# Designing a nanobody against a bacterial lipoyl-binding domain

The target comes from a bacterial lipoyl-binding domain-containing protein, and the sequence may be just one domain of it. The site combines strands and loops, with hydrophobic side chains alongside many charged ones. The binder is a 116-residue nanobody with three variable loops, CDR1 to CDR3.

Target: MRHPITYEQTGGEGGDAAVAEWLVKVGDEVSQGQAVVEVDVDKVITEIAAPETGLLVQIDIEVDEPVLPGQVLGYIESEN

Starting nanobody: QVQLQESGGGLVQAGGSLRLSCVASGRISSDFNFVWFRQAPGKERKFVAAIYGGKTYYAESVKGRFTISRDNAKNTVHLQMNSLKPEDTAVYYCHSGENGYVEDYWGKGTQVTVSS

Modelled complex:
């Protein structure tokens, strides 16, 4: 089952956001709650956690690319 | 350093089967994952199936039709593709990397064409 890694909207801030660093690569096994990507929001680093345990199978937003609230950053595939 | 070579692609009628192989050479261990991706012309590369740590993973679109397996003695990963559909037409790529390491490796791809 495929699970999106989503950049959650932080409300009222109008600041720019971009991916700062992927902490894992495609093919890596990750655990639910594990930090997988860092997003820079107006010079503040925010960690985004894996929503499920599984394998990182897709990165949609690369380092230094802008990201919008609600946008999917990548996907995790759970074992089924 | 790891090198990956895919084989087994070709032209097949819908409902048919193909078996892809990915042979790995170089520094390979059980800590390496193997992932099949596919890319149709003009589209993004998409996940198909993976094998790592005794676990297998499948995209919903291929579950029940495709089976991934690994032969550690030959450093080879297979993708058995049954009940093929025209929408399975794509270049299939083998990908591998070691969990926790930056380096990853890609094969050159093998073309699969499914005619209706």
């Amino acid at each position: 089952m495929r699970h999106p890694i989503t950049y959650e909207q932080t409300g009222g801030e109008g600041g720019d956001a971009a991916v700062a660093e992927w902490l894992v690569k495609v093919g890596d096994e990750v655990s639910q709650g594990q930090a997988v990507v860092e997003v820079d929001v107006d010079k503040v680093i925010t960690e985004i956690a894996a929503p499920e345990t599984g394998l990182l199978v897709q990165i949609d937003i690369e380092v230094d690319e802008p990201v919008l609230p609600g946008q999917v950053l990548g996907y995790i595939e759970s074992e089924n | 350093q790891v090198q990956l070579q895919e084989s087994g692609g070709g032209l097949v009628q819908a409902g048919g089967s193909l078996r892809l192989s990915c042979v790995a050479s170089g520094r390979i261990s059980s800590d390496f994952n193997f992932v099949w991706f596919r890319q149709a012309p003009g589209k993004e590369r998409k996940f198909v199936a993976a094998i790592y740590g005794g676990k297998t993973y499948y995209a919903e679109s291929v579950k029940g039709r495709f089976t991934i397996s690994r032969d550690n003695a030959k450093n080879t990963v297979h993708l058995q593709m049954n009940s093929l559909k025209p929408e399975d037409t794509a270049v299939y790529y083998c990908h591998s990397g070691e969990n926790g390491y930056v380096e990853d490796y890609w094969g050159k791809g093998t073309q699969v064409t499914v005619s209706s």

Every structure and outcome here comes from a computer prediction, and none is measured in the laboratory. Numbering is sequential along each chain and follows no antibody scheme.

In the starting model, CDR3 lies along the target's Lys25, Asp28 and Glu29. CDR1 meets the target's Gly27, CDR2 reaches its Glu29, Leu55 and Glu77 to Glu79, and the framework touches its Val26, Val57 and Glu77. Each trial edits the working design, the best nanobody so far, and is compared with it.

## The CDR3 backbone

Trial 1. In predicted binding, is Y101G an improvement or a regression?

Result: An improvement, and Gly101 joins the working design. Tyr101 hydrogen-bonds to the target's Lys25 through its backbone, so glycine keeps that bond without the ring. The binder's Gly100 gains a backbone hydrogen bond to the target's Asp28, while its Asn99 stops resting on that residue. The loop may settle differently after the edit.

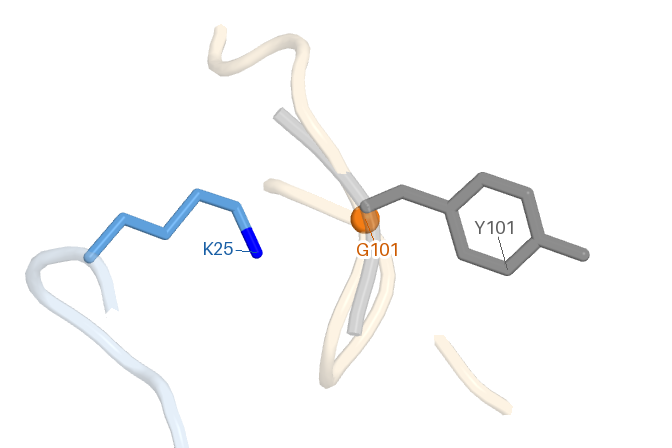
Y101G beside the target's Lys25, with the old side chain in gray, the new in orange and target residues in blue. Only one of the repeated predictions is pictured each time, with dashes for its possible hydrogen bonds; the text follows the consensus of the predictions, so the two can differ.

Trial 2. Is any binding benefit predicted from G100P?

Result: None; it is a large liability. Gly100 supplies the backbone bond to the target's Asp28, and with proline the nanobody can no longer be placed reliably. Proline restricts the backbone and has no amide hydrogen to donate, either of which could disrupt this stretch.

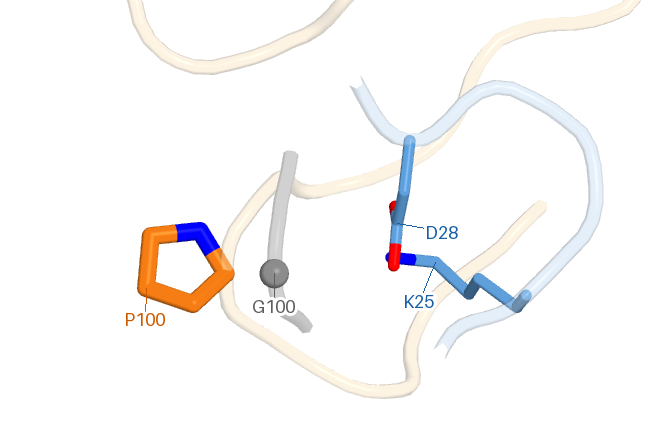
G100P with the target's Lys25 and Asp28.

Trial 3. True or false: G97T is predicted to favor binding.

Result: False; it strongly disfavors binding. Gly97 only grazes the target's Lys25, yet the threonine variant has no dependable bound arrangement. A branched side chain may crowd the interface or prevent a bend that glycine allows.

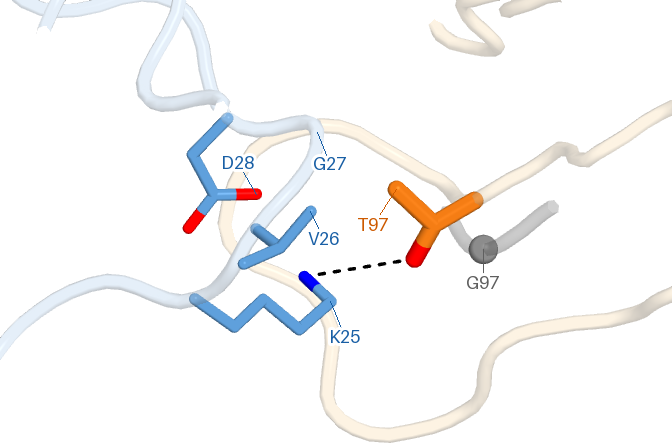
G97T with the target's Lys25, Val26, Gly27 and Asp28.

## CDR2 and the neighboring loops

Trial 4. Is A50M tolerated without loss of predicted affinity?

Result: No, the loss is large. Ala50 in CDR2 sits just within reach of the target's Leu55, and methionine leaves the complex without a reliable model. A hydrophobic side chain suits leucine chemically, but there is probably no room for one this long.

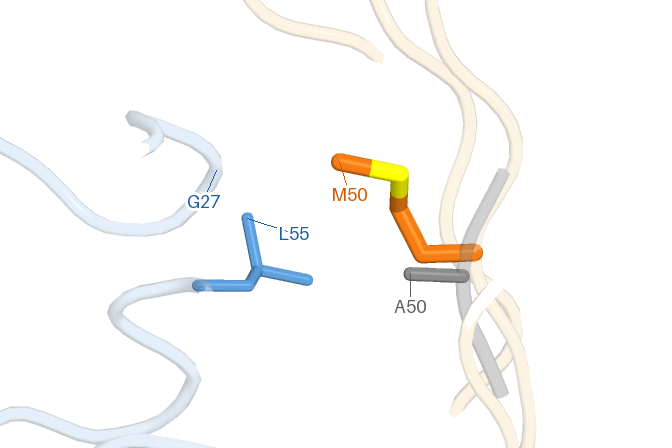
A50M with the target's Gly27 and Leu55.

Trial 5. Does Y52D+G101P improve or reduce predicted binding?

Result: It reduces it. Tyr52 rests against the target's Glu29, and aspartate keeps that contact while bringing negative charges together. Pro101 loses the backbone bond to the target's Lys25, which the binder's Gly100 takes up. Either edit could be responsible.

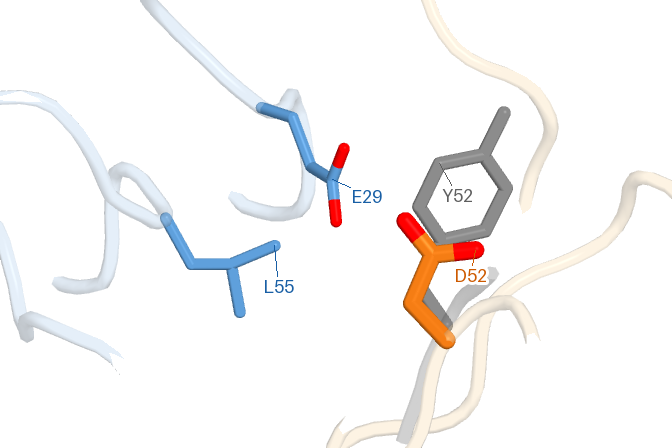
Y52D with the target's Glu29 and Leu55.

Trial 6. Does V102Q bring any predicted binding benefit?

Result: No benefit and no harm, so Val102 stays. At this CDR3 position, valine and glutamine both only brush the target's Lys25. So little contact may explain why a polar side chain serves as well as a hydrophobic one.

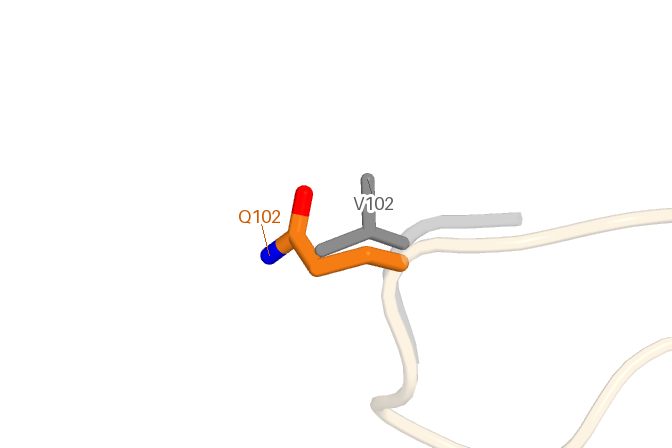
Close-up of V102Q, with no target residue near enough to be drawn.

Trial 7. True or false: N33P+Y52T is expected to favor binding.

Result: False; it disfavors binding. Asn33 in CDR1 lies against the target's Gly27 and hydrogen-bonds to its backbone, whereas proline hardly reaches it. Thr52 still contacts the target's Glu29, as tyrosine does. The missing hydrogen bond is a plausible cause, though the edits are not separated.

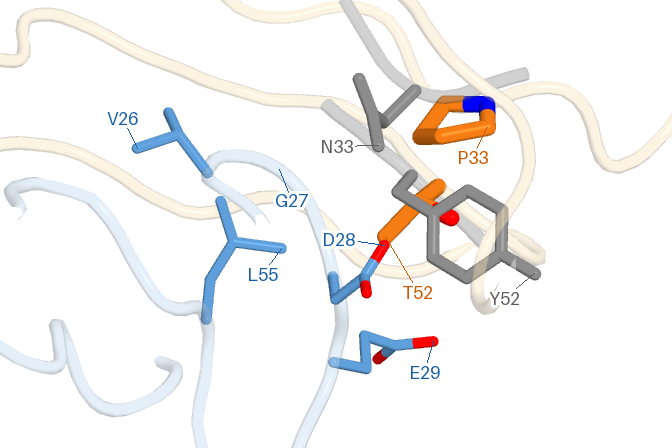
N33P+Y52T with the target's Val26, Gly27, Asp28, Glu29 and Leu55.

## Positions 35 and 102

Trial 8. Is V35T+V102K tolerated without loss of predicted affinity?

Result: Yes, and predicted affinity even improves, so both edits are carried forward. Position 35 in CDR1 still only skims the target's Gly27 and Leu55, and position 102 its Lys25. The differences lie elsewhere. The binder's Phe47 and Ala50 now press against the target's Leu55, and its Asn33 hydrogen-bonds to Asp28, while its Tyr57 leaves Glu77. This suggests a small change in seating that neither edit can claim alone.

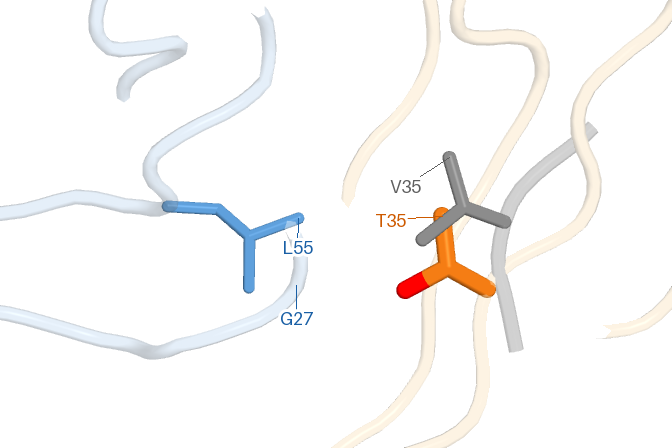
V35T with the target's Gly27 and Leu55.

Trial 9. In predicted binding, is T35V+K102R an improvement or a regression?

Result: A regression. Both positions keep their faint contacts, but the binder's Phe47 and Ala50 come away from the target's Leu55, and its Asn33 loses the bond to Asp28. New contacts from the binder's Tyr57 to Glu77 and His95 to Val26 do not compensate. Since arginine preserves the charge at 102, the return to valine is a reasonable but unproven suspect.

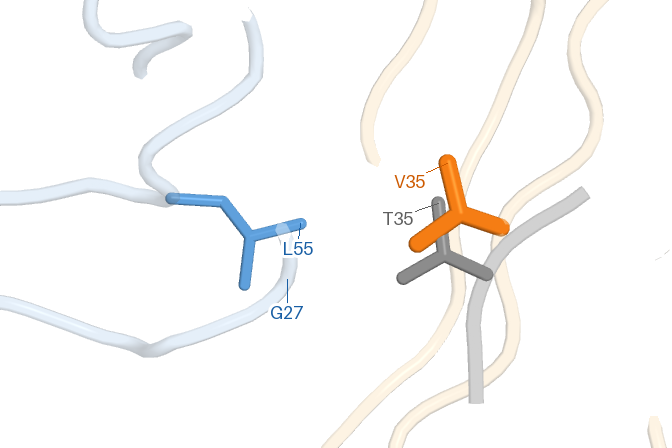
T35V with the target's Gly27 and Leu55.

Trial 10. Is any binding benefit expected from T35K+K102E?

Result: None; the pair is a large liability. Thr35 and Lys102 touch the target only lightly, yet replacing them leaves no trustworthy placement. Lysine may be too long and too charged for the space near the target's Gly27 and Leu55, though the charge reversal at 102 could also contribute.

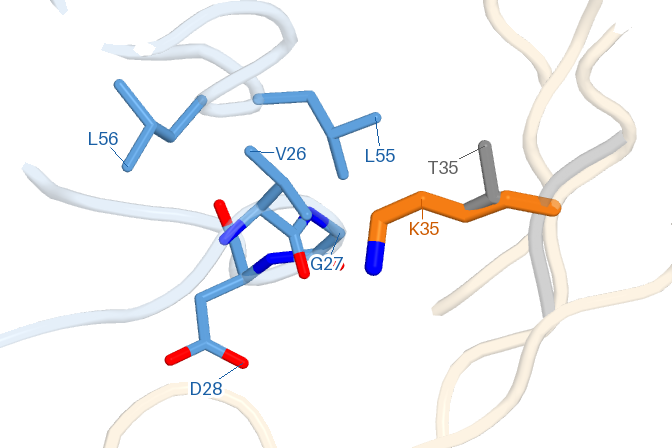
T35K, with the variant laid onto the earlier design's pose, beside the target's Val26, Gly27, Asp28, Leu55 and Leu56.

## Aromatic and charged side chains in CDR2 and CDR3

Trial 11. True or false: Y58W+E103W is predicted to favor binding.

Result: False; it disfavors binding. Tyr58 is at the fringe of the target's Glu77, and tryptophan adds only a faint contact with Asn80. Trp103, like glutamate, scarcely meets the target's Lys25. The large rings find little to rest on, while the binder's Ala50 loses contact with Leu55 and its Asn99 no longer leans on Glu29.

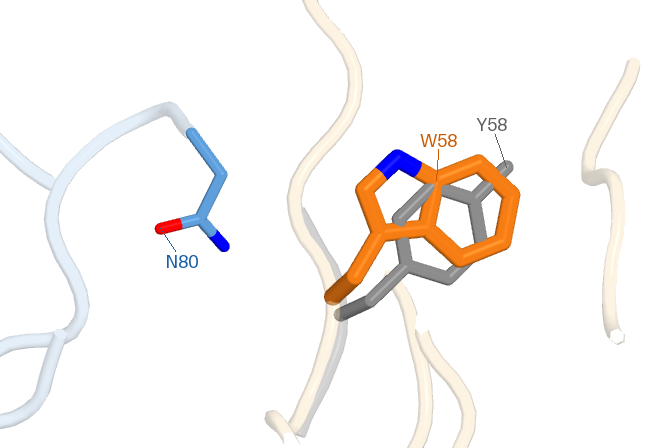
Y58W with the target's Asn80.

Trial 12. Is Y57D+G101F tolerated without loss of predicted affinity?

Result: Yes, with predicted affinity about unchanged, and the working design stays as it is. Tyr57 hydrogen-bonds to the target's Glu29 and covers Gly54, Leu55, Ser78 and Glu79. Aspartate trades all this for a bond to the backbone of Glu79, close to that residue's like charge. Phe101 keeps the backbone bond to the target's Lys25. The binder's Tyr52 gains contact with Leu55, but its Phe47 and Asn33 lose contacts. These changes do not explain the even outcome, and one edit may offset the other.

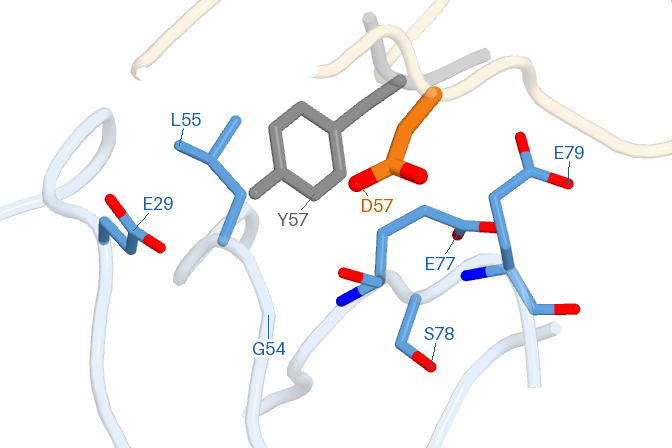
Y57D with the target's Glu29, Gly54, Leu55, Glu77, Ser78 and Glu79.

Trial 13. For predicted binding, is Y52D alone an improvement or a regression?

Result: A large regression. Aspartate again replaces the ring against the target's Glu29 with a negative charge. The binder's Asn33 and Asn99 lose their contacts with Asp28, and its Ala50 parts from Leu55. Here the cost belongs to this edit, and repulsion from Glu29 is the likely reason.

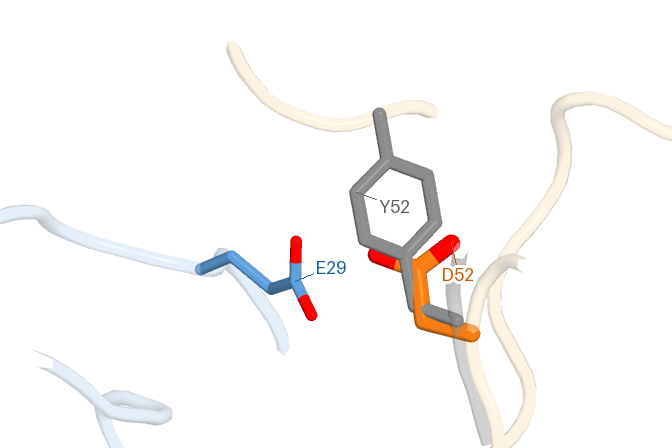
Y52D with the target's Glu29.

Trial 14. Does E103Q offer any predicted binding benefit?

Result: It neither helps nor harms, and Glu103 is kept. Both side chains have only marginal contact with the target's Lys25. The negative charge at this CDR3 position appears to contribute little.

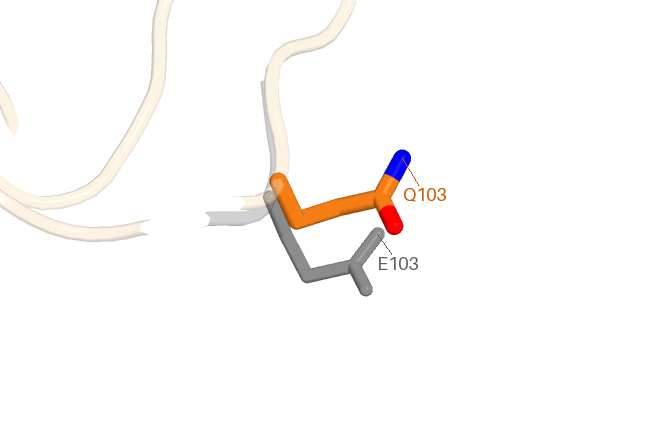
Close-up of E103Q, with no target residue near enough to be drawn.

Trial 15. True or false: Y52G+G101E is expected to favor binding.

Result: True, and both edits enter the working design. Gly52 gives up most of tyrosine's contact with the target's Glu29. Glu101 keeps the backbone bond to the target's Lys25, and its charge may suit that lysine, although no salt bridge appears. The binder's Tyr57 regains Glu77, and its framework Lys63 hydrogen-bonds to Asn80. Meanwhile its Lys55 loses a salt bridge to Glu29, and its Asn33 no longer rests on Gly27 or bonds to Asp28. The nanobody seems to shift, with the credit belonging to the pair.

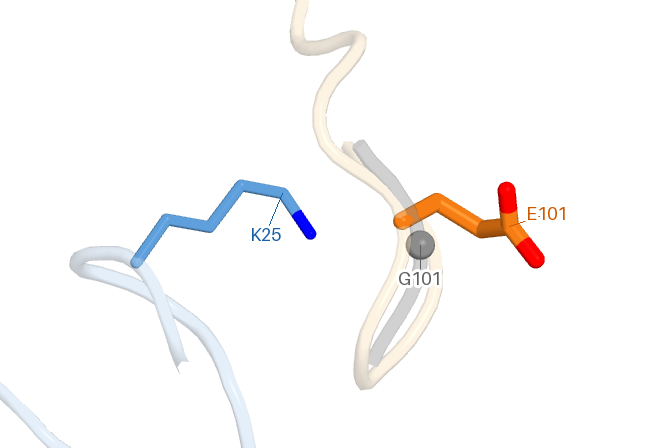
G101E with the target's Lys25.

## Side chains facing the target's Gly27 to Glu29

Trial 16. Is N33H tolerated without loss of predicted affinity?

Result: No, predicted affinity falls sharply. Histidine keeps asparagine's hydrogen bond to the backbone of the target's Gly27, lies closer against it and adds a bond to Asp28. The binder's Asn99 also gains contact with Asp28, but its Ala50 loses Leu55. The contacts alone do not account for so large a drop, though the ring may disturb the seating.

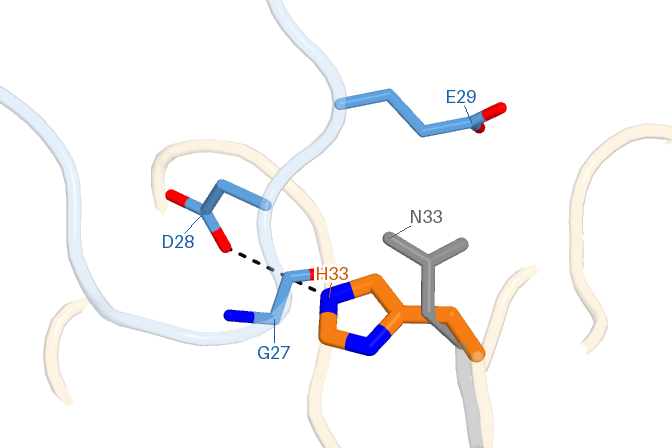
N33H with the target's Gly27, Asp28 and Glu29.

Trial 17. In predicted binding, is A59N+N99R an improvement or a regression?

Result: A large regression. Position 59 in CDR2 stays at the margin of the target's Glu77. Asn99 lies against the target's Glu29 and hydrogen-bonds to its backbone, whereas arginine only brushes Lys25, Asp28 and Glu29, forming no salt bridge. The binder's Phe47 and Ala50 also leave Leu55, and its Tyr57 stops resting on Glu29. Losing the asparagine's fit is the likelier cause, though it is not tested alone.

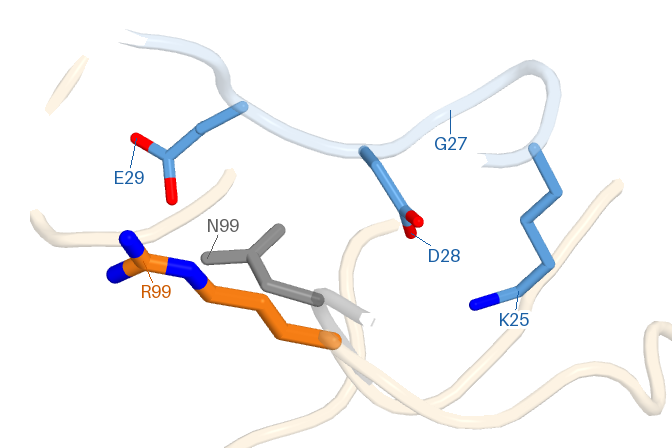
N99R with the target's Lys25, Gly27, Asp28 and Glu29.

Trial 18. Is any binding benefit predicted from T35I?

Result: None; it is a liability. Isoleucine presses on the target's Gly27 and Leu55, which threonine only skims, and the binder's Asn99 gains a hydrogen bond to Glu29. However, the binder's Phe47 and Ala50 lose Leu55, and its Tyr57 no longer lies against Glu29. Threonine, smaller and more polar, may let its neighbors sit closer.

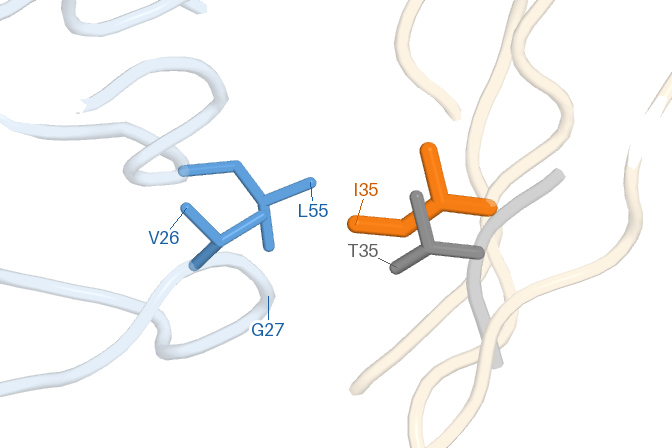
T35I with the target's Val26, Gly27 and Leu55.

## The whole interface

The best design is the one from trial 15, which differs from the start by V35T+Y52G+Y101E+V102K. Its predicted binding is far better than the starting nanobody's, and its interface is modelled with confidence.

Final nanobody: QVQLQESGGGLVQAGGSLRLSCVASGRISSDFNFTWFRQAPGKERKFVAAIGGGKTYYAESVKGRFTISRDNAKNTVHLQMNSLKPEDTAVYYCHSGENGEKEDYWGKGTQVTVSS

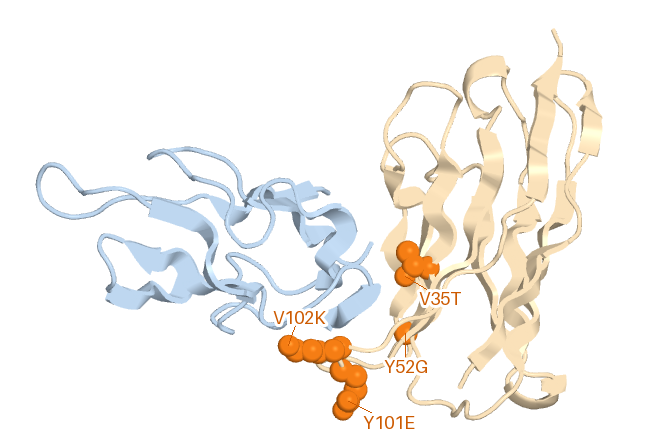
The final complex, with the target in pale blue, the binder in pale orange and side chains that differ from the start as orange spheres.

## What this target wants from a binder

The predictions favor a CDR3 that binds largely through its backbone, with the binder's Glu98 and Glu101 bonding to the target's Lys25 and its Gly100 to Asp28. Keep glycine at 97 and 100. Position 101 keeps its backbone bond with every side chain tried except proline, while 102 and 103 each accept glutamine without predicted loss. Compact amides suit positions 33 and 99, where asparagines reach the backbone of the target's Gly27 and Glu29.

The models also favor close hydrophobic contact, with the binder's Phe37 on the target's Val26, its Phe47 on Leu55 and Val57, and its Ala50 on Leu55. Every variant modelled as losing that Ala50 contact fares worse. Keep position 50 small and prefer threonine at 35. The binder's Tyr57 covers a broad patch, although one paired edit replaces it at no predicted cost, and its Lys63 bonds to the target's Asn80.

Avoid aspartate at 52 beside the target's Glu29, where glycine works in combination with Glu101. Avoid extra bulk at 33, 35 and 50 as well: at 33 and 35, larger side chains touch more of the target and still lower predicted binding.